The starting design was a 65-residue minibinder, a pair of helices preceded by an N-terminal loop, lying against a helical face of a lysozyme inhibitor LprI-like N-terminal domain-containing protein from Rhodanobacteraceae. All structures and binding outcomes described here were computed, not measured.

Target sequence: MRGKFSGFAAMAVLAASLQTHAEDVSTAQSIRLKAPRGISDAFYSCIGKAGSDKDKLSDCIDVEKKAQDVRLNKAYNSLMAHIDEKSKASLRAAERAWLDFNNKSIIAQTSIGASSQINDLDVAESELFRYCLQANTLEHYLFGIGY

Starting binder: MLDFLKGMSKENKLEFLKKQVELNKKALKILREKYKKGEVSKKIVGNAESDYKEYEQALKEVESE

Co-folded model of the target and the binder:
Amino acid sequence: MRGKFSGFAAMAVLAASLQTHAEDVSTAQSIRLKAPRGISDAFYSCIGKAGSDKDKLSDCIDVEKKAQDVRLNKAYNSLMAHIDEKSKASLRAAERAWLDFNNKSIIAQTSIGASSQINDLDVAESELFRYCLQANTLEHYLFGIGY
Amino acid sequence: MLDFLKGMSKENKLEFLKKQVELNKKALKILREKYKKGEVSKKIVGNAESDYKEYEQALKEVESE
């Protein structure tokens, strides 16, 4: 019973496999803990598959940002169909200010951040989250008026 | 095209889009400088170029209304 080093070698191989896979899962889990409500399950699947490939991670973020932009525009158009002209003017002004804020935030975070590709993914992720939060906000307005 | 612009006058659309084109051009300039230094990936620059092109195309469409 004492000479069973075969179990040790099997444990080492399993440990190596788990370590590689655990790093990918930890990255996706970290993002899920930070993300606002409304980020799709498809996004989390995409980043889980991308692992540490920064180009693939960037693609996942861009695809999800486009989906959140669709959510945002759908909620906006629904509000415009149901609110009065004074409220329409206010909402248009607010959404233009939001878009201006979003574009300025990209510049600011890009200039503040450390020189690394991780920081660049953080800028893209922050933009994605801003889109999702804005879509959530407009959907909340719709709920507030019965839609 | 950005759906937020529906119902705006042509003049207001132009003013808004020119501002956003200028902001996106500034962001792209910063990212291209970082790319030359190895500080950002080619993919990040490419996504920023795509965003700039979307705003520029929207501006051209409104200019031709």

In the binder's N-terminal loop, F4 rested on target Y76, E95 and L99, and M8 on target R96. Helix 1 followed the target from R96 to T110, with binder F16, L23 and I30 packing along it and K19 and Q20 making polar contacts. Binder V40, in the connecting loop, and I44, in helix 2, lay against target D120, while K43, N47 and D51 of helix 2 met target D59, S58 and K65, respectively. Each mutant was built from and compared with the parent, meaning the best design up to that point.

With N47->R, computed binding went down. The asparagine in helix 2 had hydrogen-bonded to target S58, and the mutant could not be placed on the target with confidence. Arginine may have been too long for that spot, although without a reliable pose this was only a guess.

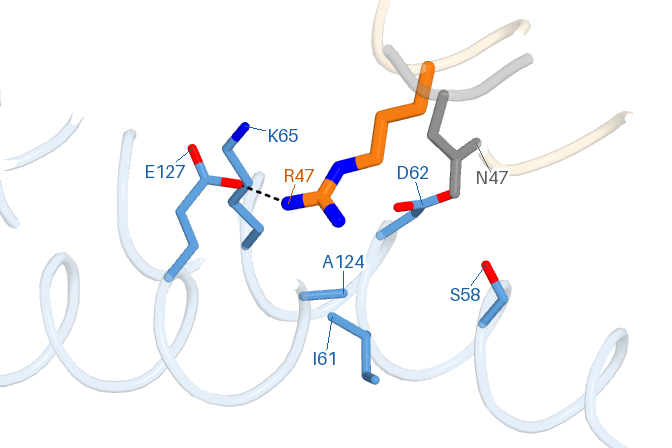
N47->R near target S58, D62 and K65, with the old side chain in gray, the new one in orange and target residues in blue. These views use one predicted model apiece and draw its polar contacts as dashes; the description keeps to bonds found in a majority of the models.

F16->Y + K34->R lowered computed binding. In helix 1, F16 had packed against target R96 and L99, while K34 only grazed T110 and G113. The mutant's position was uncertain. A hydroxyl can be costly in a greasy contact, but the two substitutions were not separated.

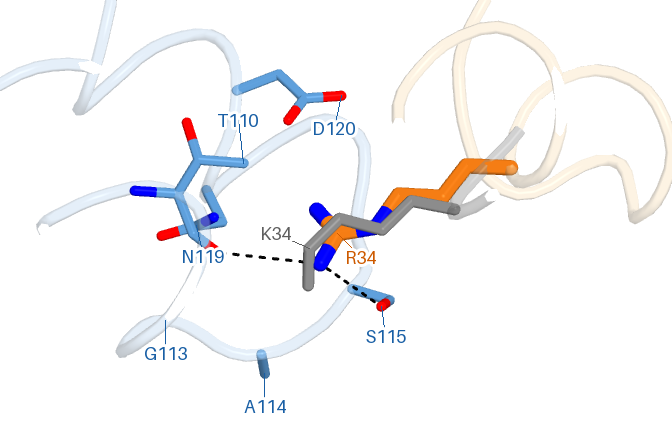
K34->R beside target T110, G113 and D120.

Computed binding fell with K43->L. This lysine in helix 2 had packed on target D59 and formed a salt bridge with it. No dependable pose emerged for the leucine, which cannot pair with a carboxylate, so the lost charge was a likely cause.

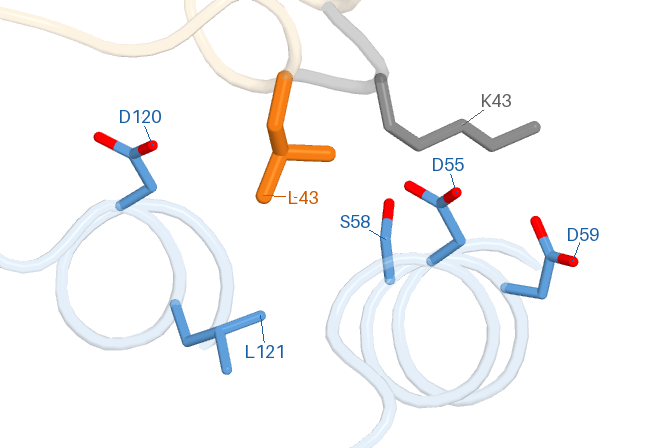
K43->L with target D55, S58 and D59.

L31->Q + K34->A sent computed binding down. Late in helix 1, L31 had rested on target T110, with K34 at the fringe. The mutant had no settled placement. Making a packing residue polar could have hurt, as could shortening the lysine.

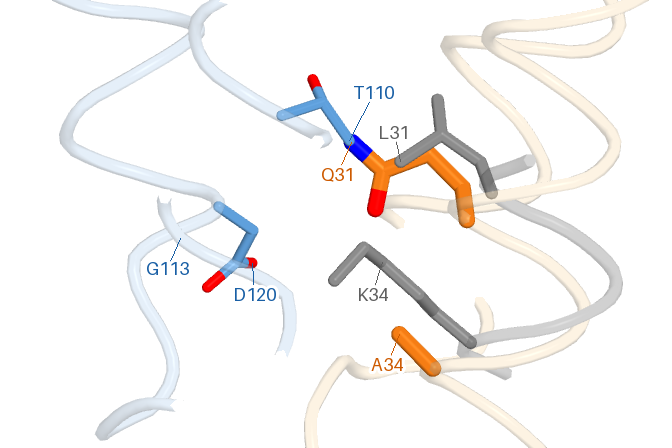
L31->Q and K34->A near target T110, G113 and D120.

For K19->F + A27->V, computed binding dropped. K19 in helix 1 had formed a salt bridge with target D100 while sitting near the like-charged K104, and A27 had just brushed I107. Phenylalanine removed both the attraction and the possible repulsion, and valine added bulk, but the pose was too uncertain to show which mattered.

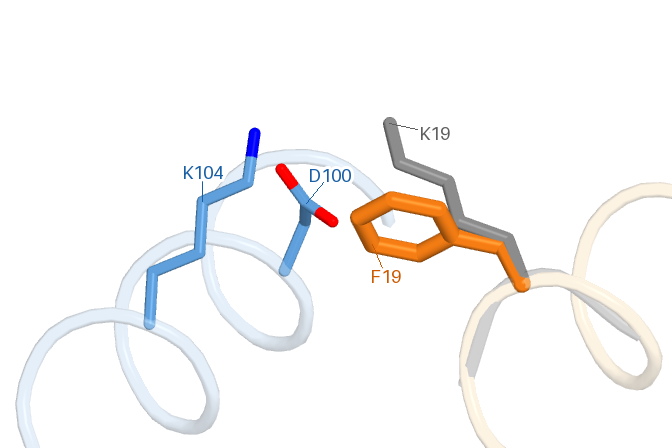
K19->F by target D100 and K104, with the two designs superimposed.

F4->L left computed binding about level. The leucine kept the loop's packing on target Y76 and E95, lost L99 and made a backbone hydrogen bond to R96. Binder M1 picked up the L99 contact and D3 hydrogen-bonded to Y76, so the loop seemed able to compensate for a smaller hydrophobic residue. The starting design remained the parent.

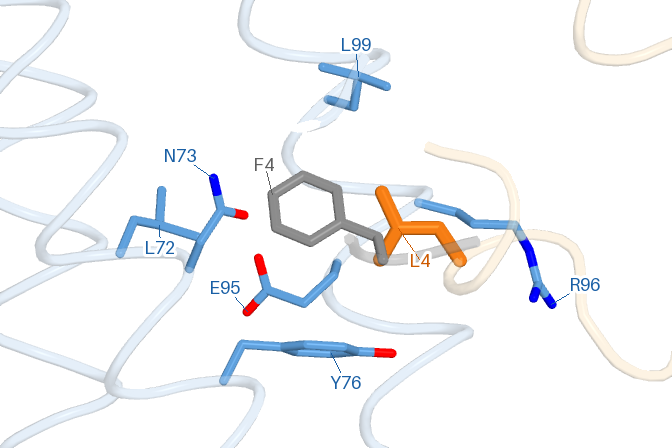
F4->L among target Y76, E95, R96 and L99.

Computed binding went down with N24->E + V40->W + S41->A. Binder V40 had packed on target D120, whereas N24 had only skimmed N103, and S41 had skimmed D55 and D120. The mutant gave no trustworthy complex. Tryptophan might have crowded the connecting loop, though the other substitutions could equally have contributed.

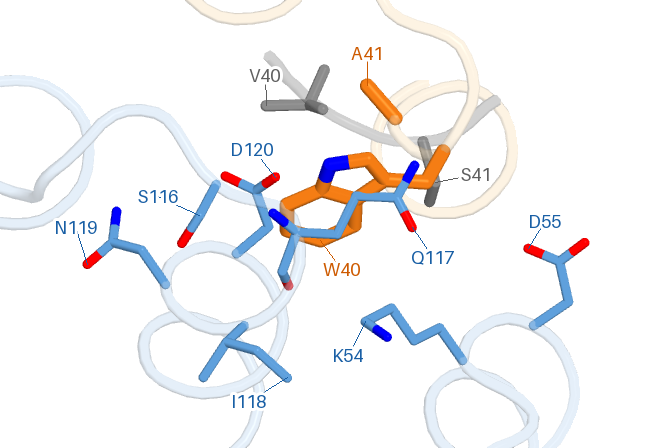
V40->W and S41->A near target D55, Q117 and D120, with the two designs superimposed.

E39->D made little difference to computed binding and was not kept. The glutamate in the connecting loop had grazed target Q117 and D120, and the shorter aspartate grazed only Q117. Elsewhere, binder L5 came to rest on R96. Position 39 appeared too peripheral for so mild a change to matter.

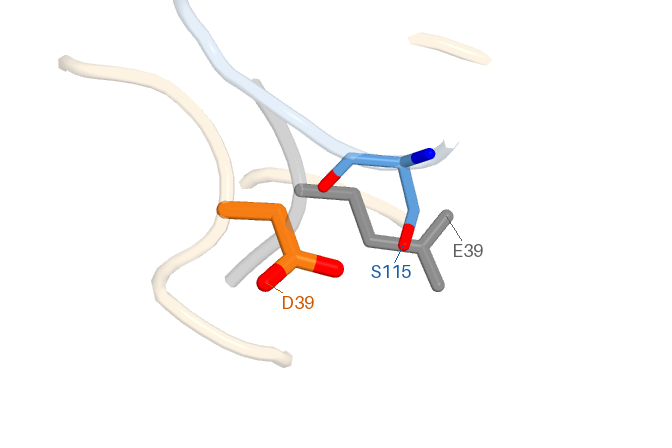
E39->D near target S115.

K19->R + L23->K + S41->I reduced computed binding. Binder K19 had paired with target D100, L23 had packed on N103, K104 and I107, and S41 had made little contact. The new arrangement could not be modelled reliably. Arginine preserved the charge at 19, but lysine at 23 would have put a positive charge beside K104 in place of a hydrophobic contact, a plausible but unisolated cause.

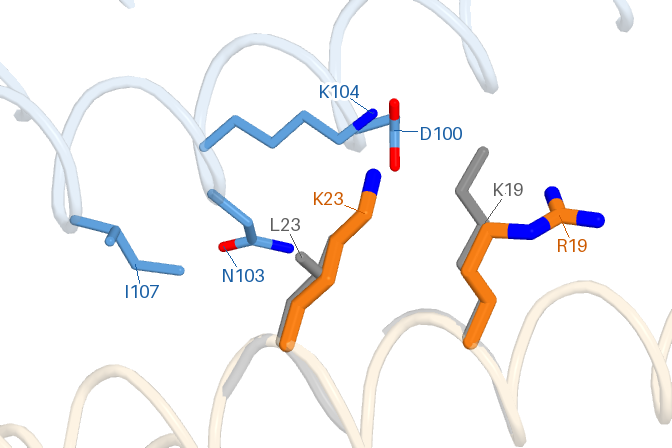
K19->R and L23->K facing target D100, N103, K104 and I107, with the two designs superimposed.

With M8->L, computed binding rose sharply, and this mutant became the parent. Both side chains packed on target R96 from the N-terminal loop, so the contacts alone did not explain the size of the gain. Leucine is branched and less flexible than methionine, and may have sat more firmly on the arginine's aliphatic stem.

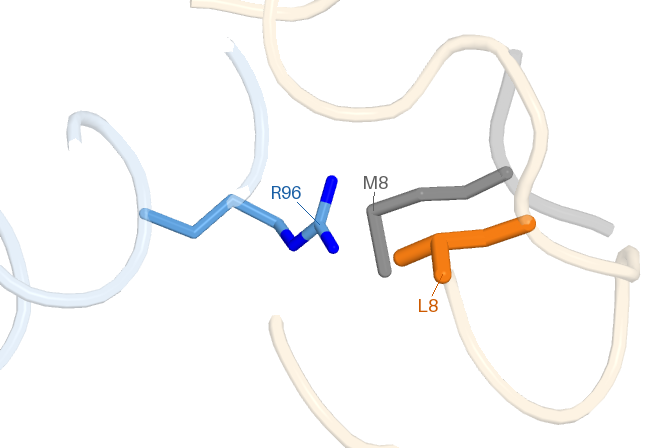
M8->L against target R96, with the two designs superimposed.

L23->F brought computed binding far down. In the new parent, this helix 1 leucine packed on target N103 and K104, and with phenylalanine the binder had no clear place on the target. The space probably suited leucine better than a broad, rigid ring.

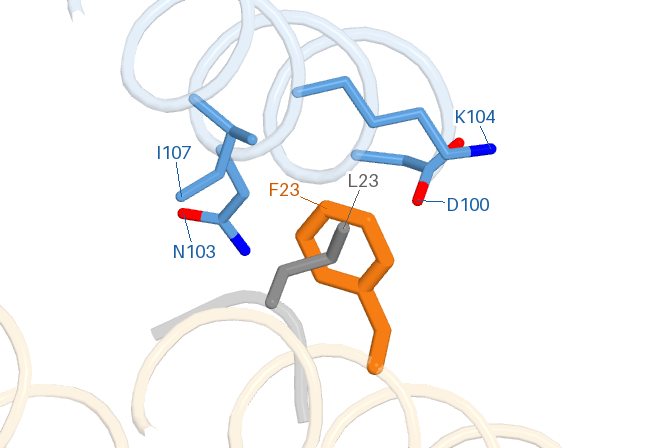
L23->F beside target N103, K104 and I107.

Computed binding declined with F4->N. The backbone hydrogen bond to target R96 survived and the asparagine packed on that residue, but the phenylalanine's contacts with Y76 and E95 disappeared. Since leucine had been tolerated earlier, the position seemed to need a sizeable nonpolar surface.

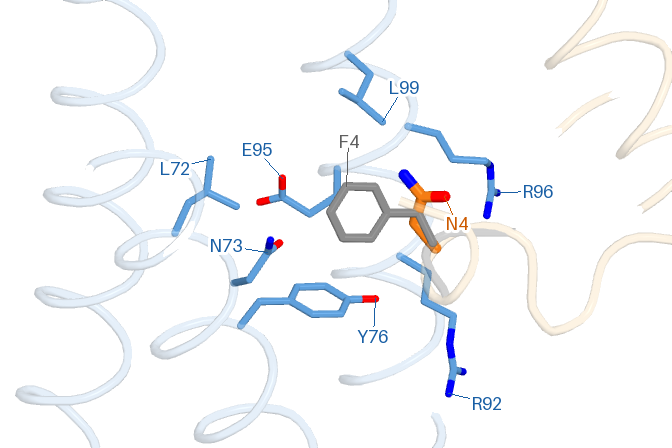
F4->N among target Y76, E95, R96 and L99.

D3->R + K34->T took computed binding down. The parent's D3 both packed on and hydrogen-bonded to target Y76, and arginine kept only the packing. Threonine at 34 lost the lysine's faint contact with T110, G113 and A114. Reversing a charge near target R92 and R96 could also have been unfavorable, but neither substitution was tested alone.

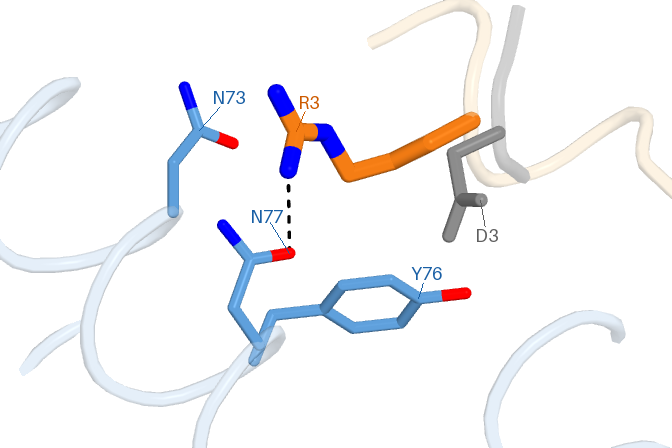
D3->R near target N73, Y76 and N77.

After L8->Q + Y55->L, computed binding fell steeply. Glutamine traded the leucine's packing on target R96 for a hydrogen bond to it and packing on R92. In helix 2, Y55 had packed on target L99 and hydrogen-bonded to N103, whereas leucine made no consistent contact. The loop's contacts also shifted: binder D3 gained N73 and N77, F4 packed on R96 but lost its backbone bond there, and K6 left R92. Either substitution might have driven the drop.

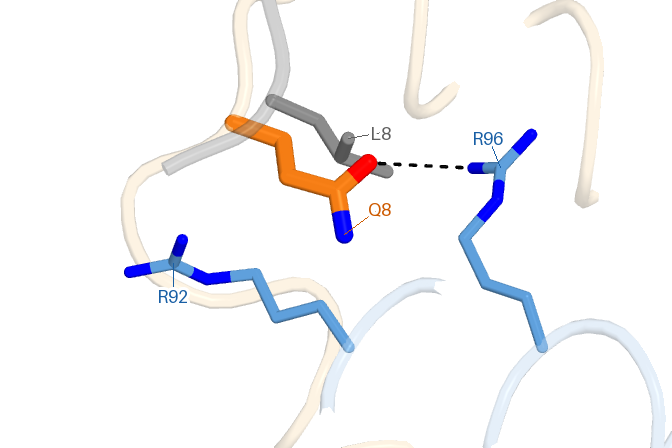
L8->Q by target R92 and R96, with the two designs superimposed.

F4->Y raised computed binding and was carried forward. Tyrosine retained the packing on target Y76 and E95 and the backbone bond to R96, and also reached L99. No hydrogen bond from its hydroxyl appeared, so the gain may have come from fuller coverage of this partly polar patch.

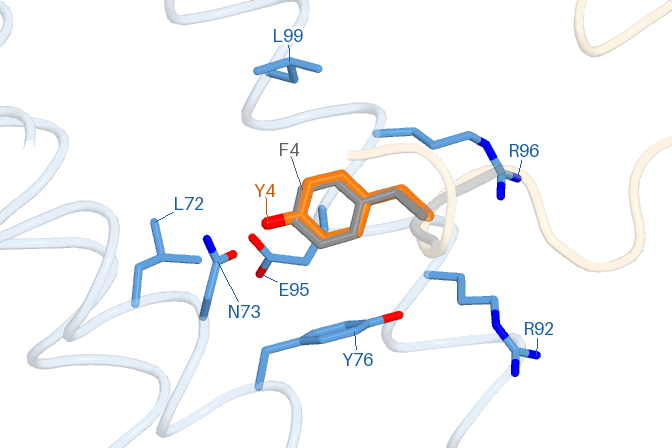
F4->Y among target Y76, E95, R96 and L99.

Computed binding went up with S41->E + I44->L, and both joined the parent. The serine's hydrogen bond to target D55 gave way to glutamate packing on K54 and D55, despite sharing a charge with the latter. Leucine at 44 packed on D120 as isoleucine had. Elsewhere, binder N24 bonded to N103, L31 met D120, and Y4 gained R96 while losing Y76. These scattered changes suggested a small reseating that could not be credited to either substitution alone.

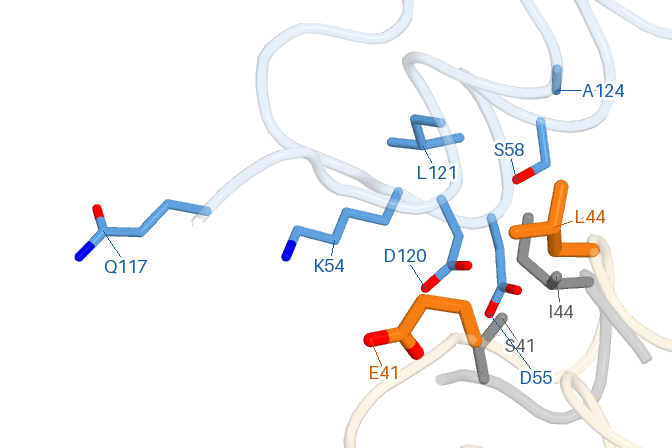
S41->E and I44->L near target K54, D55, D120 and L121.

L2->F + N47->M + D51->S increased computed binding and gave the next parent. Neither residue at position 2 touched the target consistently. Methionine at 47 kept the packing on target D62 but dropped a hydrogen bond to the S58 backbone. Serine at 51 made no lasting contact, giving up a salt bridge with K65 but also removing a negative charge from near D62 and E127. Binder K43 left D55 and added a salt bridge with D62, and L44 gained L121. Relief of repulsion was a reasonable explanation, though the three substitutions were tested only together.

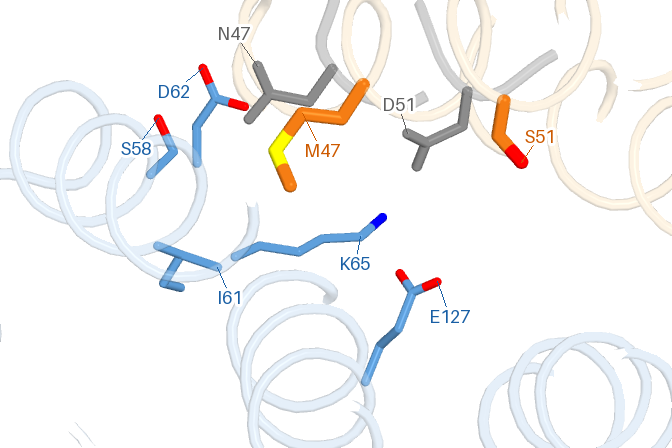
N47->M and D51->S with target S58, D62, K65 and E127.

With Y4->V + N24->Y + Y55->Q, computed binding went down by a wide margin. Binder Y4 had packed on target E95, R96 and L99, with a backbone bond to R96, while N24 and Y55 had each hydrogen-bonded to N103. No convincing pose was found. Shrinking the loop's aromatic residue while replacing both of those N103 partners probably disturbed too much at once.

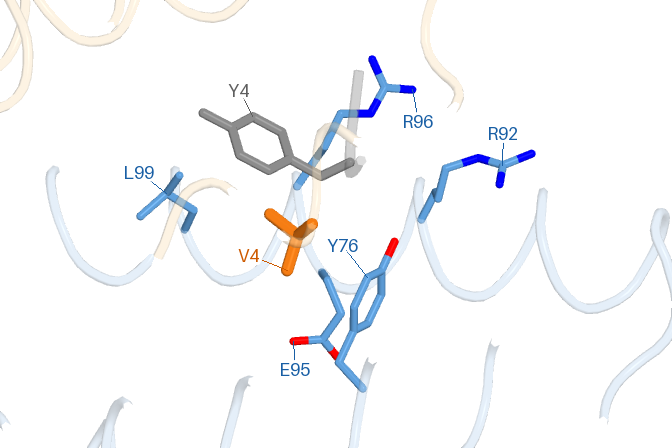
Y4->V among target E95, R96 and L99.

E41->K left computed binding essentially unchanged, and the parent stood. The lysine still packed on target D55 but no longer on K54. That reversing the charge did so little suggested that charge at this loop position was unimportant.

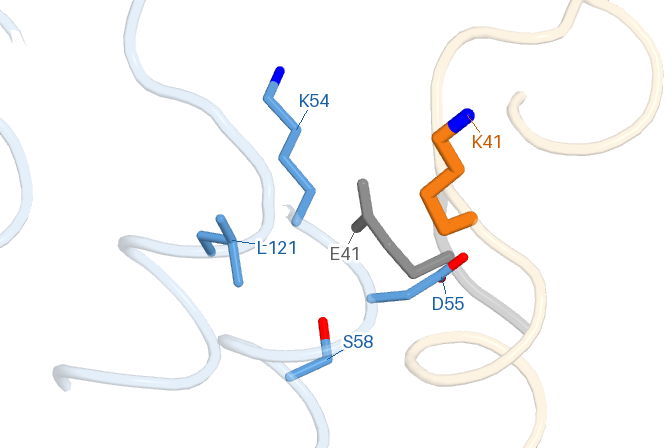
E41->K near target K54 and D55.

The best design overall carried L2->F + F4->Y + M8->L + S41->E + I44->L + N47->M + D51->S. Its computed binding was far above that of the starting design, and its interface was predicted with confidence.

Final binder: MFDYLKGLSKENKLEFLKKQVELNKKALKILREKYKKGEVEKKLVGMAESSYKEYEQALKEVESE

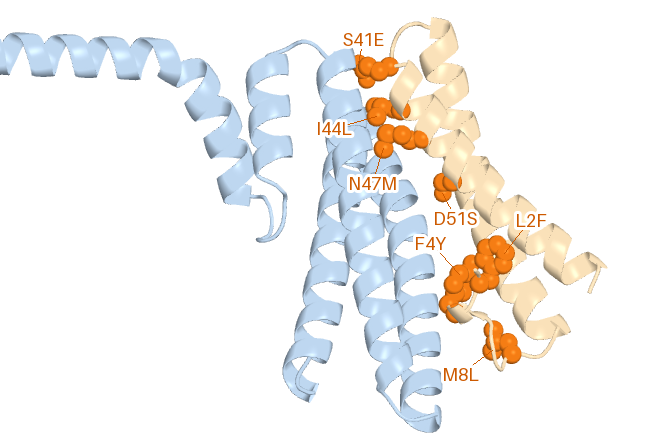
The final complex, with the target in pale blue, the binder in pale orange and side chains that differ from the start as orange spheres.

The predictions favored a binder that covered target E95, R96 and L99 with substantial nonpolar surface. The clearest single gains were leucine at binder position 8, on R96, and tyrosine at position 4, where phenylalanine and leucine did about equally well and asparagine did worse. F16 completed this patch, and D3 paired with target Y76 and R92. Along helix 1, the predictions favored leucine at 23 against target N103 and K104. The best design also kept K19 opposite D100, I30 on T110, and Q20, N24 and Y55 as hydrogen-bond partners for N103, although none of these was tested alone.

Against the acidic stretch at target D59 and D62, the predictions favored lysine at 43 and, as a group with F2, uncharged residues at 47 and 51. Binder L31, K34, V40 and L44 gathered around target D120, while 39 tolerated a shorter acid and 41 either charge. The changes most clearly disfavored were a phenylalanine ring at 23, a small polar residue at 4, arginine at 47 and a hydrophobic replacement for the lysine at 43.